Scientist: The target is the anti-sigma-factor antagonist from Methanomicrobiaceae: MNIMEINRKKSEPAEIIMVKGRIDAQNSSILDENLKEAIKSGSGKIIINMNEVDYISSSGLRVMLSALKTVRLSGGDIKLSGLKPFVMDVFVVSGFNSIFDIHGSENEALSDFIK

The starting antibody Fv, numbered sequentially along each chain, is: VH: QVQLVQSGAEVKKPGSSVKVSCKASGYTFTSSFISWVRQAPGQGLEYLGIIAPNIGITNYNEKFKGRVTITADKSTSTAYMELSSLRSEDTAVYYCARHVLSPYYLDIVMDVWGQGTMVTVSS VL: DVVMTQSPLSLPVTLGQPASISCRSSQSLLYSKRPSLLYWFQQRPGQSPRRLIYKVSNRASGVPDRFSGSGSGTDFTLKISRVEAEDVGVYYCMQSLVLPYTFGQGTKLEIK

The predicted pose of the binder on its target:
Amino acid sequence: MNIMEINRKKSEPAEIIMVKGRIDAQNSSILDENLKEAIKSGSGKIIINMNEVDYISSSGLRVMLSALKTVRLSGGDIKLSGLKPFVMDVFVVSGFNSIFDIHGSENEALSDFIK
Amino acid sequence: QVQLVQSGAEVKKPGSSVKVSCKASGYTFTSSFISWVRQAPGQGLEYLGIIAPNIGITNYNEKFKGRVTITADKSTSTAYMELSSLRSEDTAVYYCARHVLSPYYLDIVMDVWGQGTMVTVSS
Amino acid sequence: DVVMTQSPLSLPVTLGQPASISCRSSQSLLYSKRPSLLYWFQQRPGQSPRRLIYKVSNRASGVPDRFSGSGSGTDFTLKISRVEAEDVGVYYCMQSLVLPYTFGQGTKLEIK
């Protein structure tokens, strides 16, 4: 019963991917496809809003890392916002907090892209 | 005051295991991380791994993966490091150290250290 | 693993004189527009390490202002403007960008 919802919206200059629920091995491919679609549409500035993400697996982390590497090859970036404490713990222990640009809110992440 | 107090010195035979404790006080144990670092006599510092006590997730230095186990007991605010299949080159002082994230999501790495636990491996 | 290389490994200094310790990483410690994830620790004889400088140039609480850090990318420096007797010990740089965290070999500071 691991339900994950993804919604996308455009908020210039970025595309925002809003994820809700649990990111696990069974559904990380859905996140992968959404990120690939955002990259294909020419979105070099992506924000993943994780305010409502309760859990992330190693497969979810790999999907996010792969997308980050792809975007950075083209001079873009992926920023994260709103990591809950448990998800942040996973990022810290995995070393991902030092690789991703993490912000407290979607608005902070967006403002950082505008500068 | 924030403190990390470690268990006492141990003398072990090759092939055995050792479990070192690190008791935290003066802060909310589950809001931070504990890492383990060792120092052989006259040598530098070597990172072993880290635990997030709130959720029990760990990451280990690959050099020690398979031999090191890091755990935490939230009810006693204590982290543990167990090293198995001990060899003479595992003779070292073992330290625990705290990591916190600042309110601005800046990593504050190893801001408080335990006093160290000498582990001597000899036949 | 990211290799951290310190120089010198032994640093005899006259009291009141400046000291400088170099640390070089085998890969850049930059990520995004944030300060490099480079730290300095001090270990006095018989004591646990203590954090001296975090993220290149920020002094930890209680660290005298005669200690300063600088650098970016792969090259970093710890400076002591006027060495005091209490500064005797071993100094380690460390990176936290890539797991496992790795330390330099240490620089032993002695009063000559």

Colleague: All the structures and changes in binding here come from computation, not measurement.

Scientist: The first round is VH F33Y. Phe33, in CDR-H1, rests against the target's helical residues Asp89, Val92 and Val93. What does adding a hydroxyl do?

Colleague: It brings a large predicted gain, and this variant becomes the template for further mutations. Tyr33 gives up Val93, still touches Asp89 and Val92, and hydrogen bonds to Asp89. Giving that carboxylate a partner probably helps, at least in this background.

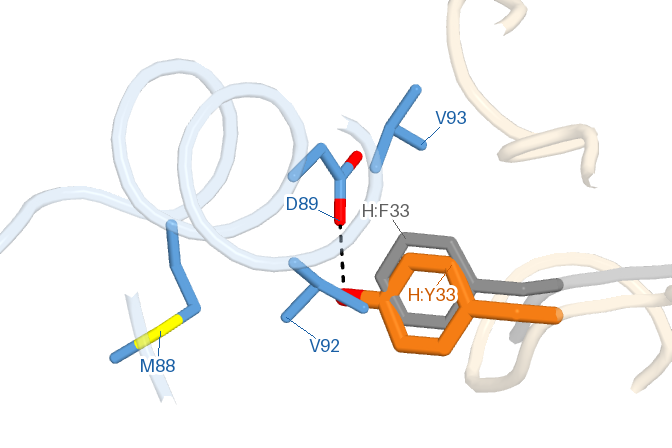
VH F33Y with target Met88, Asp89, Val92 and Val93; the old side chain is gray, the new one orange and the target residues blue. Each close-up shows one of several predicted models, with close polar atoms joined by dashes; a bond that most other predictions lack is treated as absent in the text.

Scientist: In CDR-L3, VL Ser96 makes a backbone hydrogen bond to target Ser98. How does S96L fare?

Colleague: It is superior by the score and joins the template. Leu96 keeps the bond, while VH Tyr105 loses contact with target Met88, Ile102 and Gly104. The contacts don't explain the gain, though leucine might steady its own loop.

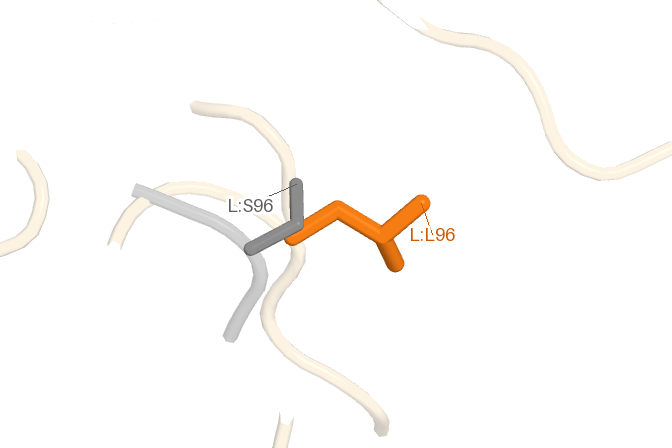
VL S96L, with no target residue near enough to draw.

Scientist: What about VL L96N, a polar replacement for the leucine that now holds that backbone bond?

Colleague: That is a predicted loss, so Leu96 stays. Asn96 only grazes target Ser98, and VL Tyr31 loses its backbone hydrogen bond to target Arg72. VH Tyr105 reaches target Ile102 and VL Ser32 hydrogen bonds to target Asp77, apparently without compensating. Leucine may position the VL loops better.

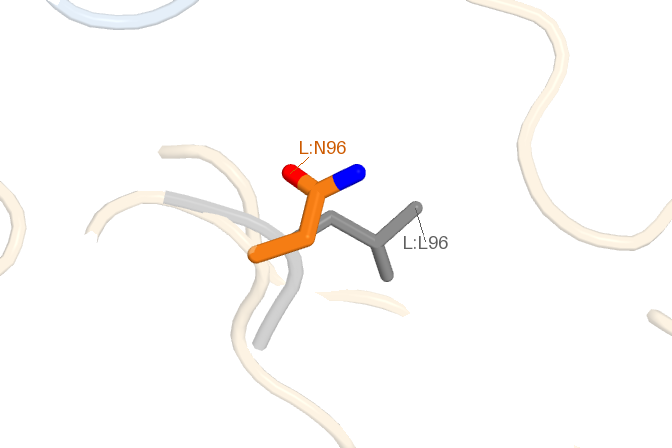
VL L96N, with no target residue within drawing range.

Scientist: The next round is VH N54R+I55Y in CDR-H2. Asn54 just brushes target Asp89, and Ile55 lies against target Phe86 and Asp89. What happens?

Colleague: The pair is computed to be favorable, and both are carried forward. Arg54 forms a salt bridge with Asp89 and leans on target Pro85, Tyr55 covers Pro85 and Phe86, and VH Ile57 also reaches Phe86. Charge pairing and aromatic packing both plausibly suit this helix, but this round cannot separate them.

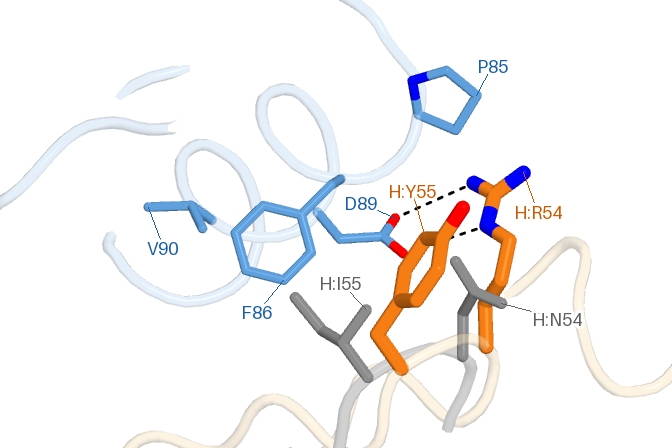
VH N54R+I55Y with target Pro85, Phe86, Asp89 and Val90.

Scientist: Nearby, VH Ala52 sits against target Asp89. What comes of A52H?

Colleague: A large predicted loss, and the template keeps alanine. His52 still touches Asp89, but VH Tyr33 trades its packing there for target Val93, and VL Tyr31 loses its backbone bond to target Arg72. The imidazole probably crowds a space suited to a methyl group.

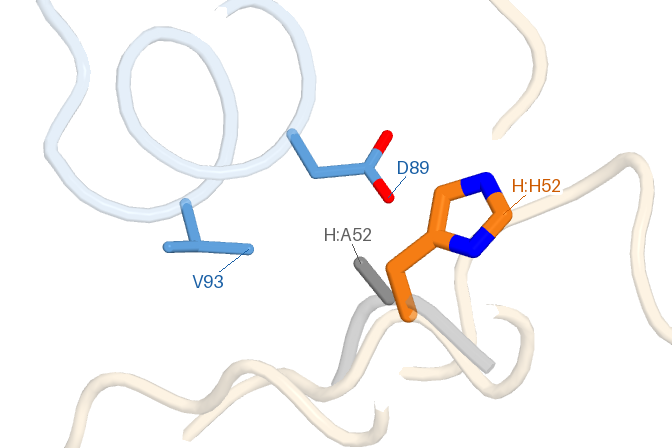
VH A52H beside target Asp89 and Val93.

Scientist: VH Pro103, in CDR-H3, has no lasting contact with the target. Does P103K make a difference?

Colleague: The prediction is essentially unchanged, so proline remains. Lysine finds no stable partner either, which suggests this side chain lies outside the interface.

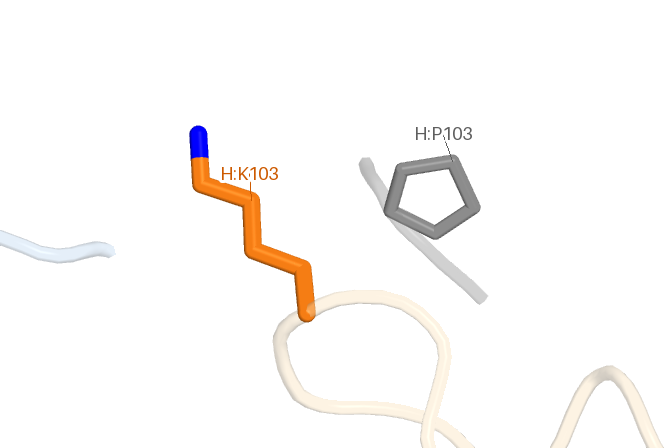
VH P103K, with no target residue close enough to show.

Scientist: Consider VH Y55I + VL V98P. VH Tyr55 covers target Pro85 and Phe86, while VL Val98, in CDR-L3, makes no consistent contact. How do they do together?

Colleague: The variant is inferior by the score, and neither mutation is kept. Ile55 touches target Phe86 and Asp89, and VH Arg54 adds packing on both and a hydrogen bond to the Pro85 backbone. However, VH Ile57 leaves Phe86, and VH Leu106 loses its backbone bond to target Asn97 and its contact with target Ile102. Either the missing ring or proline's constraint on the loop could be responsible.

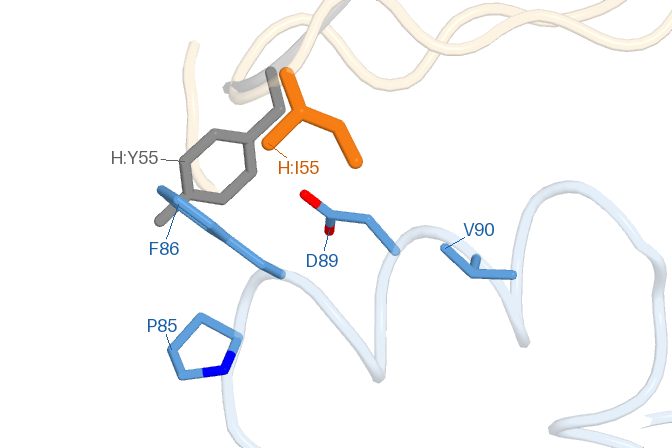
VH Y55I with target Pro85, Phe86, Asp89 and Val90.

Scientist: In CDR-L1, VL Arg34 hydrogen bonds to the backbone of target Ser98 and Phe100 and forms a salt bridge with target Asp101. VL Leu37 skims Ser98. What does R34Q+L37F give?

Colleague: It is computed to be unfavorable, so the template stands. Gln34 has no steady hold on the target, although Phe37 settles against Ser98. VL Tyr31 exchanges its backbone bond to target Arg72 for another hydrogen bond to that residue. Losing arginine's polar network is a likely cause, but the phenylalanine may contribute.

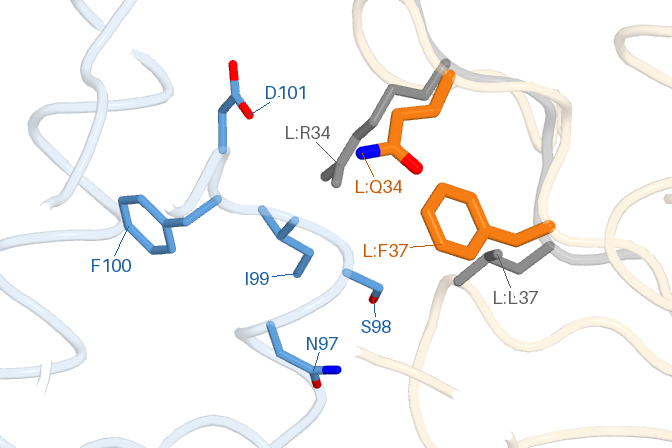
VL R34Q+L37F with target Asn97, Ser98, Ile99, Phe100 and Asp101.

Scientist: And VH Y55W+D107G? Tyr55 lies over target Pro85 and Phe86, and Asp107, in CDR-H3, lightly touches target Asn97 and Ser98.

Colleague: The result is a predicted loss, and both are dropped. Trp55 contacts target Phe86 and Asp89, while Gly107 remains marginal. VH Arg54 comes off Pro85, and VH Leu106 loses target Asn97 and Ile102, though VH Tyr105 gains target Met88 and VL Leu99 gains target Gly95. The larger ring may fit less well, or glycine may loosen CDR-H3.

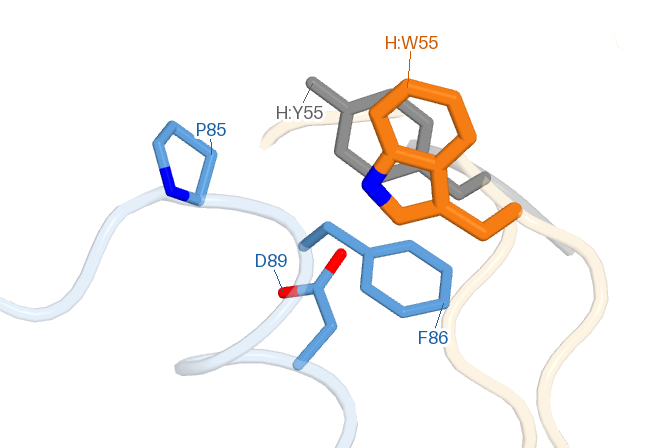
VH Y55W beside target Pro85, Phe86 and Asp89.

Scientist: Next is VH R54A + VL L99Q. VH Arg54 touches target Pro85 and pairs with target Asp89, and VL Leu99, in CDR-L3, rests on target Ser94. Where does that land?

Colleague: About level with the template, which is retained. Ala54 hardly reaches Asp89, while Gln99 keeps Ser94 and adds a hydrogen bond to the backbone of target Val93. That bond might offset the lost salt bridge, or both mutations might matter little.

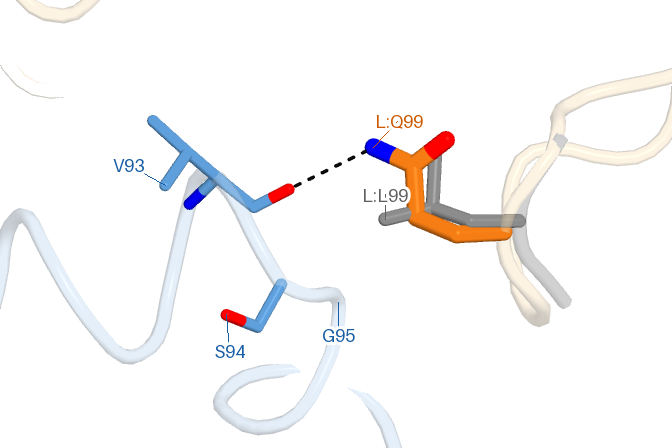
VL L99Q with target Val93, Ser94 and Gly95.

Scientist: What about VL R34L alone, replacing the arginine that engages target Ser98, Phe100 and Asp101?

Colleague: By the score it is inferior, so Arg34 stays. Leucine makes no lasting contact, VH Leu106 loses target Asn97 and Ile102, and VL Tyr31 loses its bond to target Arg72. This single mutation supports the idea that the target's backbone and carboxylate here favor a long, positively charged hydrogen bond donor.

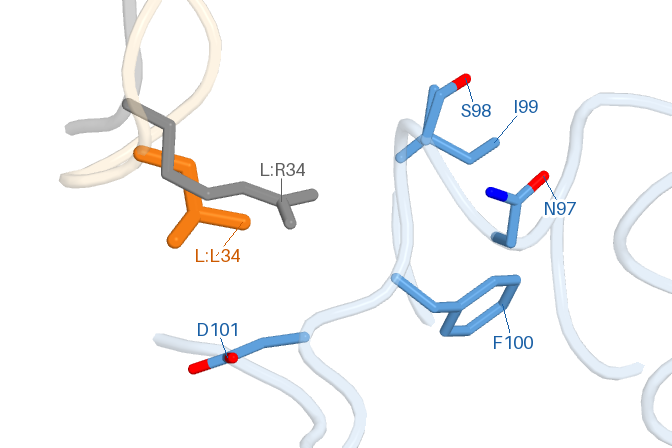
VL R34L with the target stretch from Asn97 to Asp101.

Scientist: VH R54W puts an indole where arginine meets target Pro85 and Asp89. How does it compare?

Colleague: It is computed to be unfavorable and is set aside. Trp54 only grazes Asp89, with neither the salt bridge nor the Pro85 contact. Since alanine is tolerated here alongside VL L99Q, awkward bulk may matter as well as lost charge.

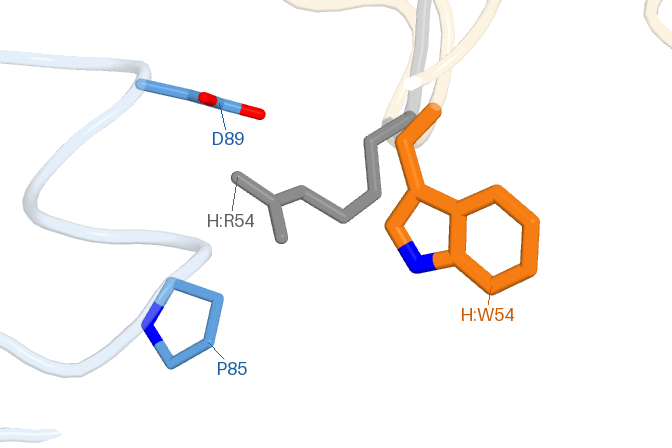
VH R54W beside target Pro85 and Asp89.

Scientist: VH Tyr33 hydrogen bonds to target Asp89 and presses against it and target Val92. What happens with the reversion Y33F?

Colleague: There is no clear predicted change, and the template keeps tyrosine. Phe33 contacts target Asp89, Val92 and Val93 without the hydrogen bond. The hydroxyl's large benefit in the first round therefore seems to depend on context, perhaps because VH Arg54 now also partners Asp89.

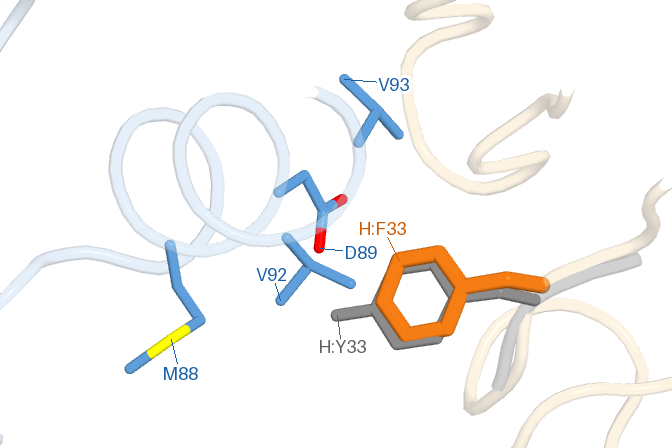
VH Y33F with target Met88, Asp89, Val92 and Val93.

Scientist: In CDR-L1, VL Tyr31 makes a backbone hydrogen bond to target Arg72 and lies against target Ile99. What is the effect of Y31S?

Colleague: The two designs are comparable by the score, so Tyr31 remains. Ser31 merely brushes target Ser98, and VL Lys33 comes near the like charge of target Lys79. The contacts don't explain this tolerance, but the ring appears dispensable.

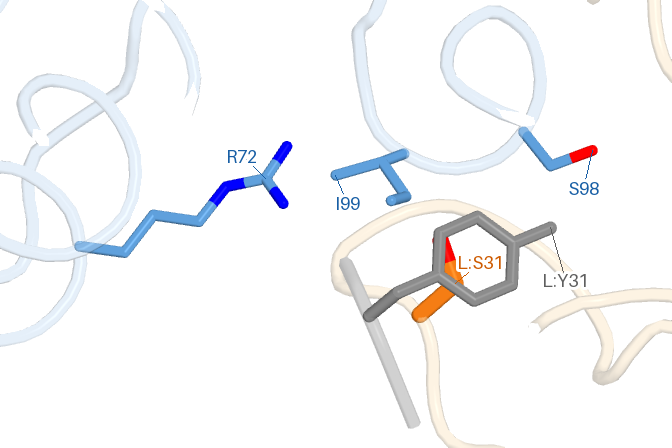
VL Y31S with target Arg72, Ser98 and Ile99.

Scientist: VH Ile50, in CDR-H2, rests on target Val93. How does I50G turn out?

Colleague: It gives a large predicted loss, and isoleucine is kept. The variant cannot be placed reliably on the target, so its contacts are unknown. Removing the side chain may leave a cavity beside Val93 or undermine the loop.

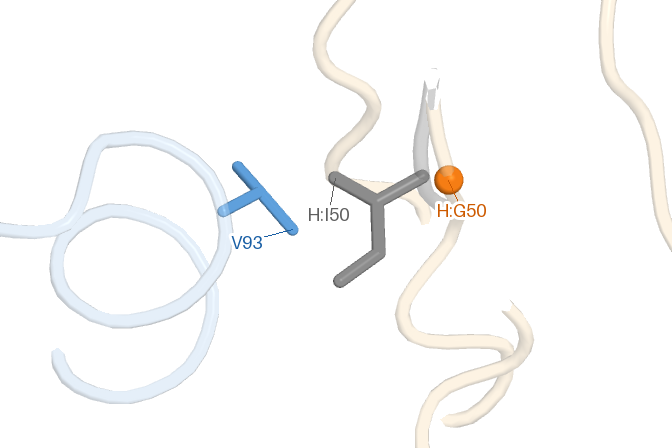
VH I50G, laid onto the template's pose, with target Val93.

Scientist: VH Ile108, in CDR-H3, makes glancing contact with target Val92, Asn97 and Ser98. What does I108L do?

Colleague: It is computed to be about neutral and is not adopted. Leu108 sits against Val92, and the two similarly sized hydrophobic side chains seem interchangeable here.

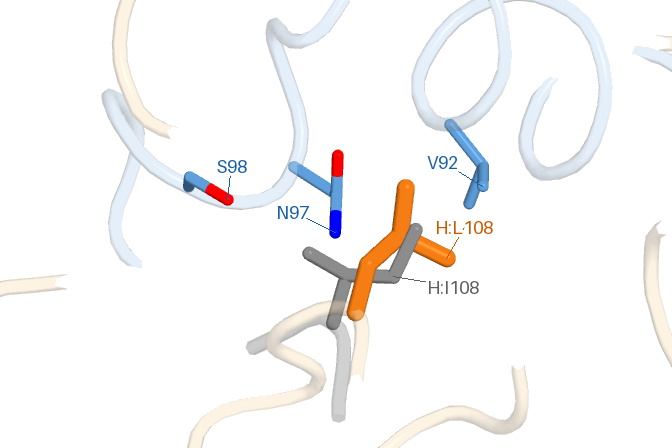
VH I108L with target Val92, Asn97 and Ser98.

Scientist: Which design is best overall?

Colleague: The template carrying VH F33Y+N54R+I55Y and VL S96L. It is far superior to the start by the score, and its interface is predicted with confidence. Its sequence is: VH: QVQLVQSGAEVKKPGSSVKVSCKASGYTFTSSYISWVRQAPGQGLEYLGIIAPRYGITNYNEKFKGRVTITADKSTSTAYMELSSLRSEDTAVYYCARHVLSPYYLDIVMDVWGQGTMVTVSS VL: DVVMTQSPLSLPVTLGQPASISCRSSQSLLYSKRPSLLYWFQQRPGQSPRRLIYKVSNRASGVPDRFSGSGSGTDFTLKISRVEAEDVGVYYCMQLLVLPYTFGQGTKLEIK

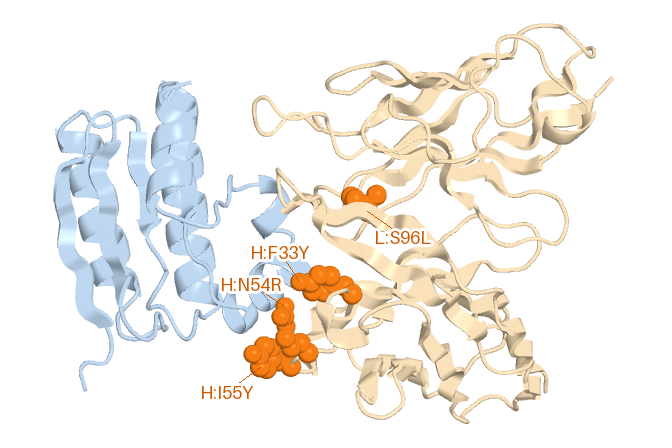
The whole final complex, with the target pale blue, the binder pale orange and the side chains that differ from the start as orange spheres.

Scientist: So what does this target want from a binder?

Colleague: The predictions favor hydrophobic cover along the target helix from Pro85 to Ser94, with a polar partner for its Asp89. That means an aliphatic side chain like VH Ile50 against target Val93, a small residue at VH 52, and an aromatic ring at VH 33. VH Arg54 and Tyr55 are favored as a pair, and with them present the VH Tyr33 hydroxyl looks optional. VH Ile57, Asn59 and Leu101 complete the modelled patch, though no mutation tests them.

On the neighboring target stretch, from Asn97 to Ile102, the predictions favor arginine at VL 34, reaching both the backbone and Asp101. Several inferior variants also lose the contacts VH Leu106 makes there. Leucine is preferred to serine or asparagine at VL 96, while VH 103, VH 108 and VL 31 tolerate the replacements tried. The predictions argue against bulk at VH 52, glycine at VH 50, tryptophan at VH 54, and trading VL Arg34 for a shorter, uncharged side chain.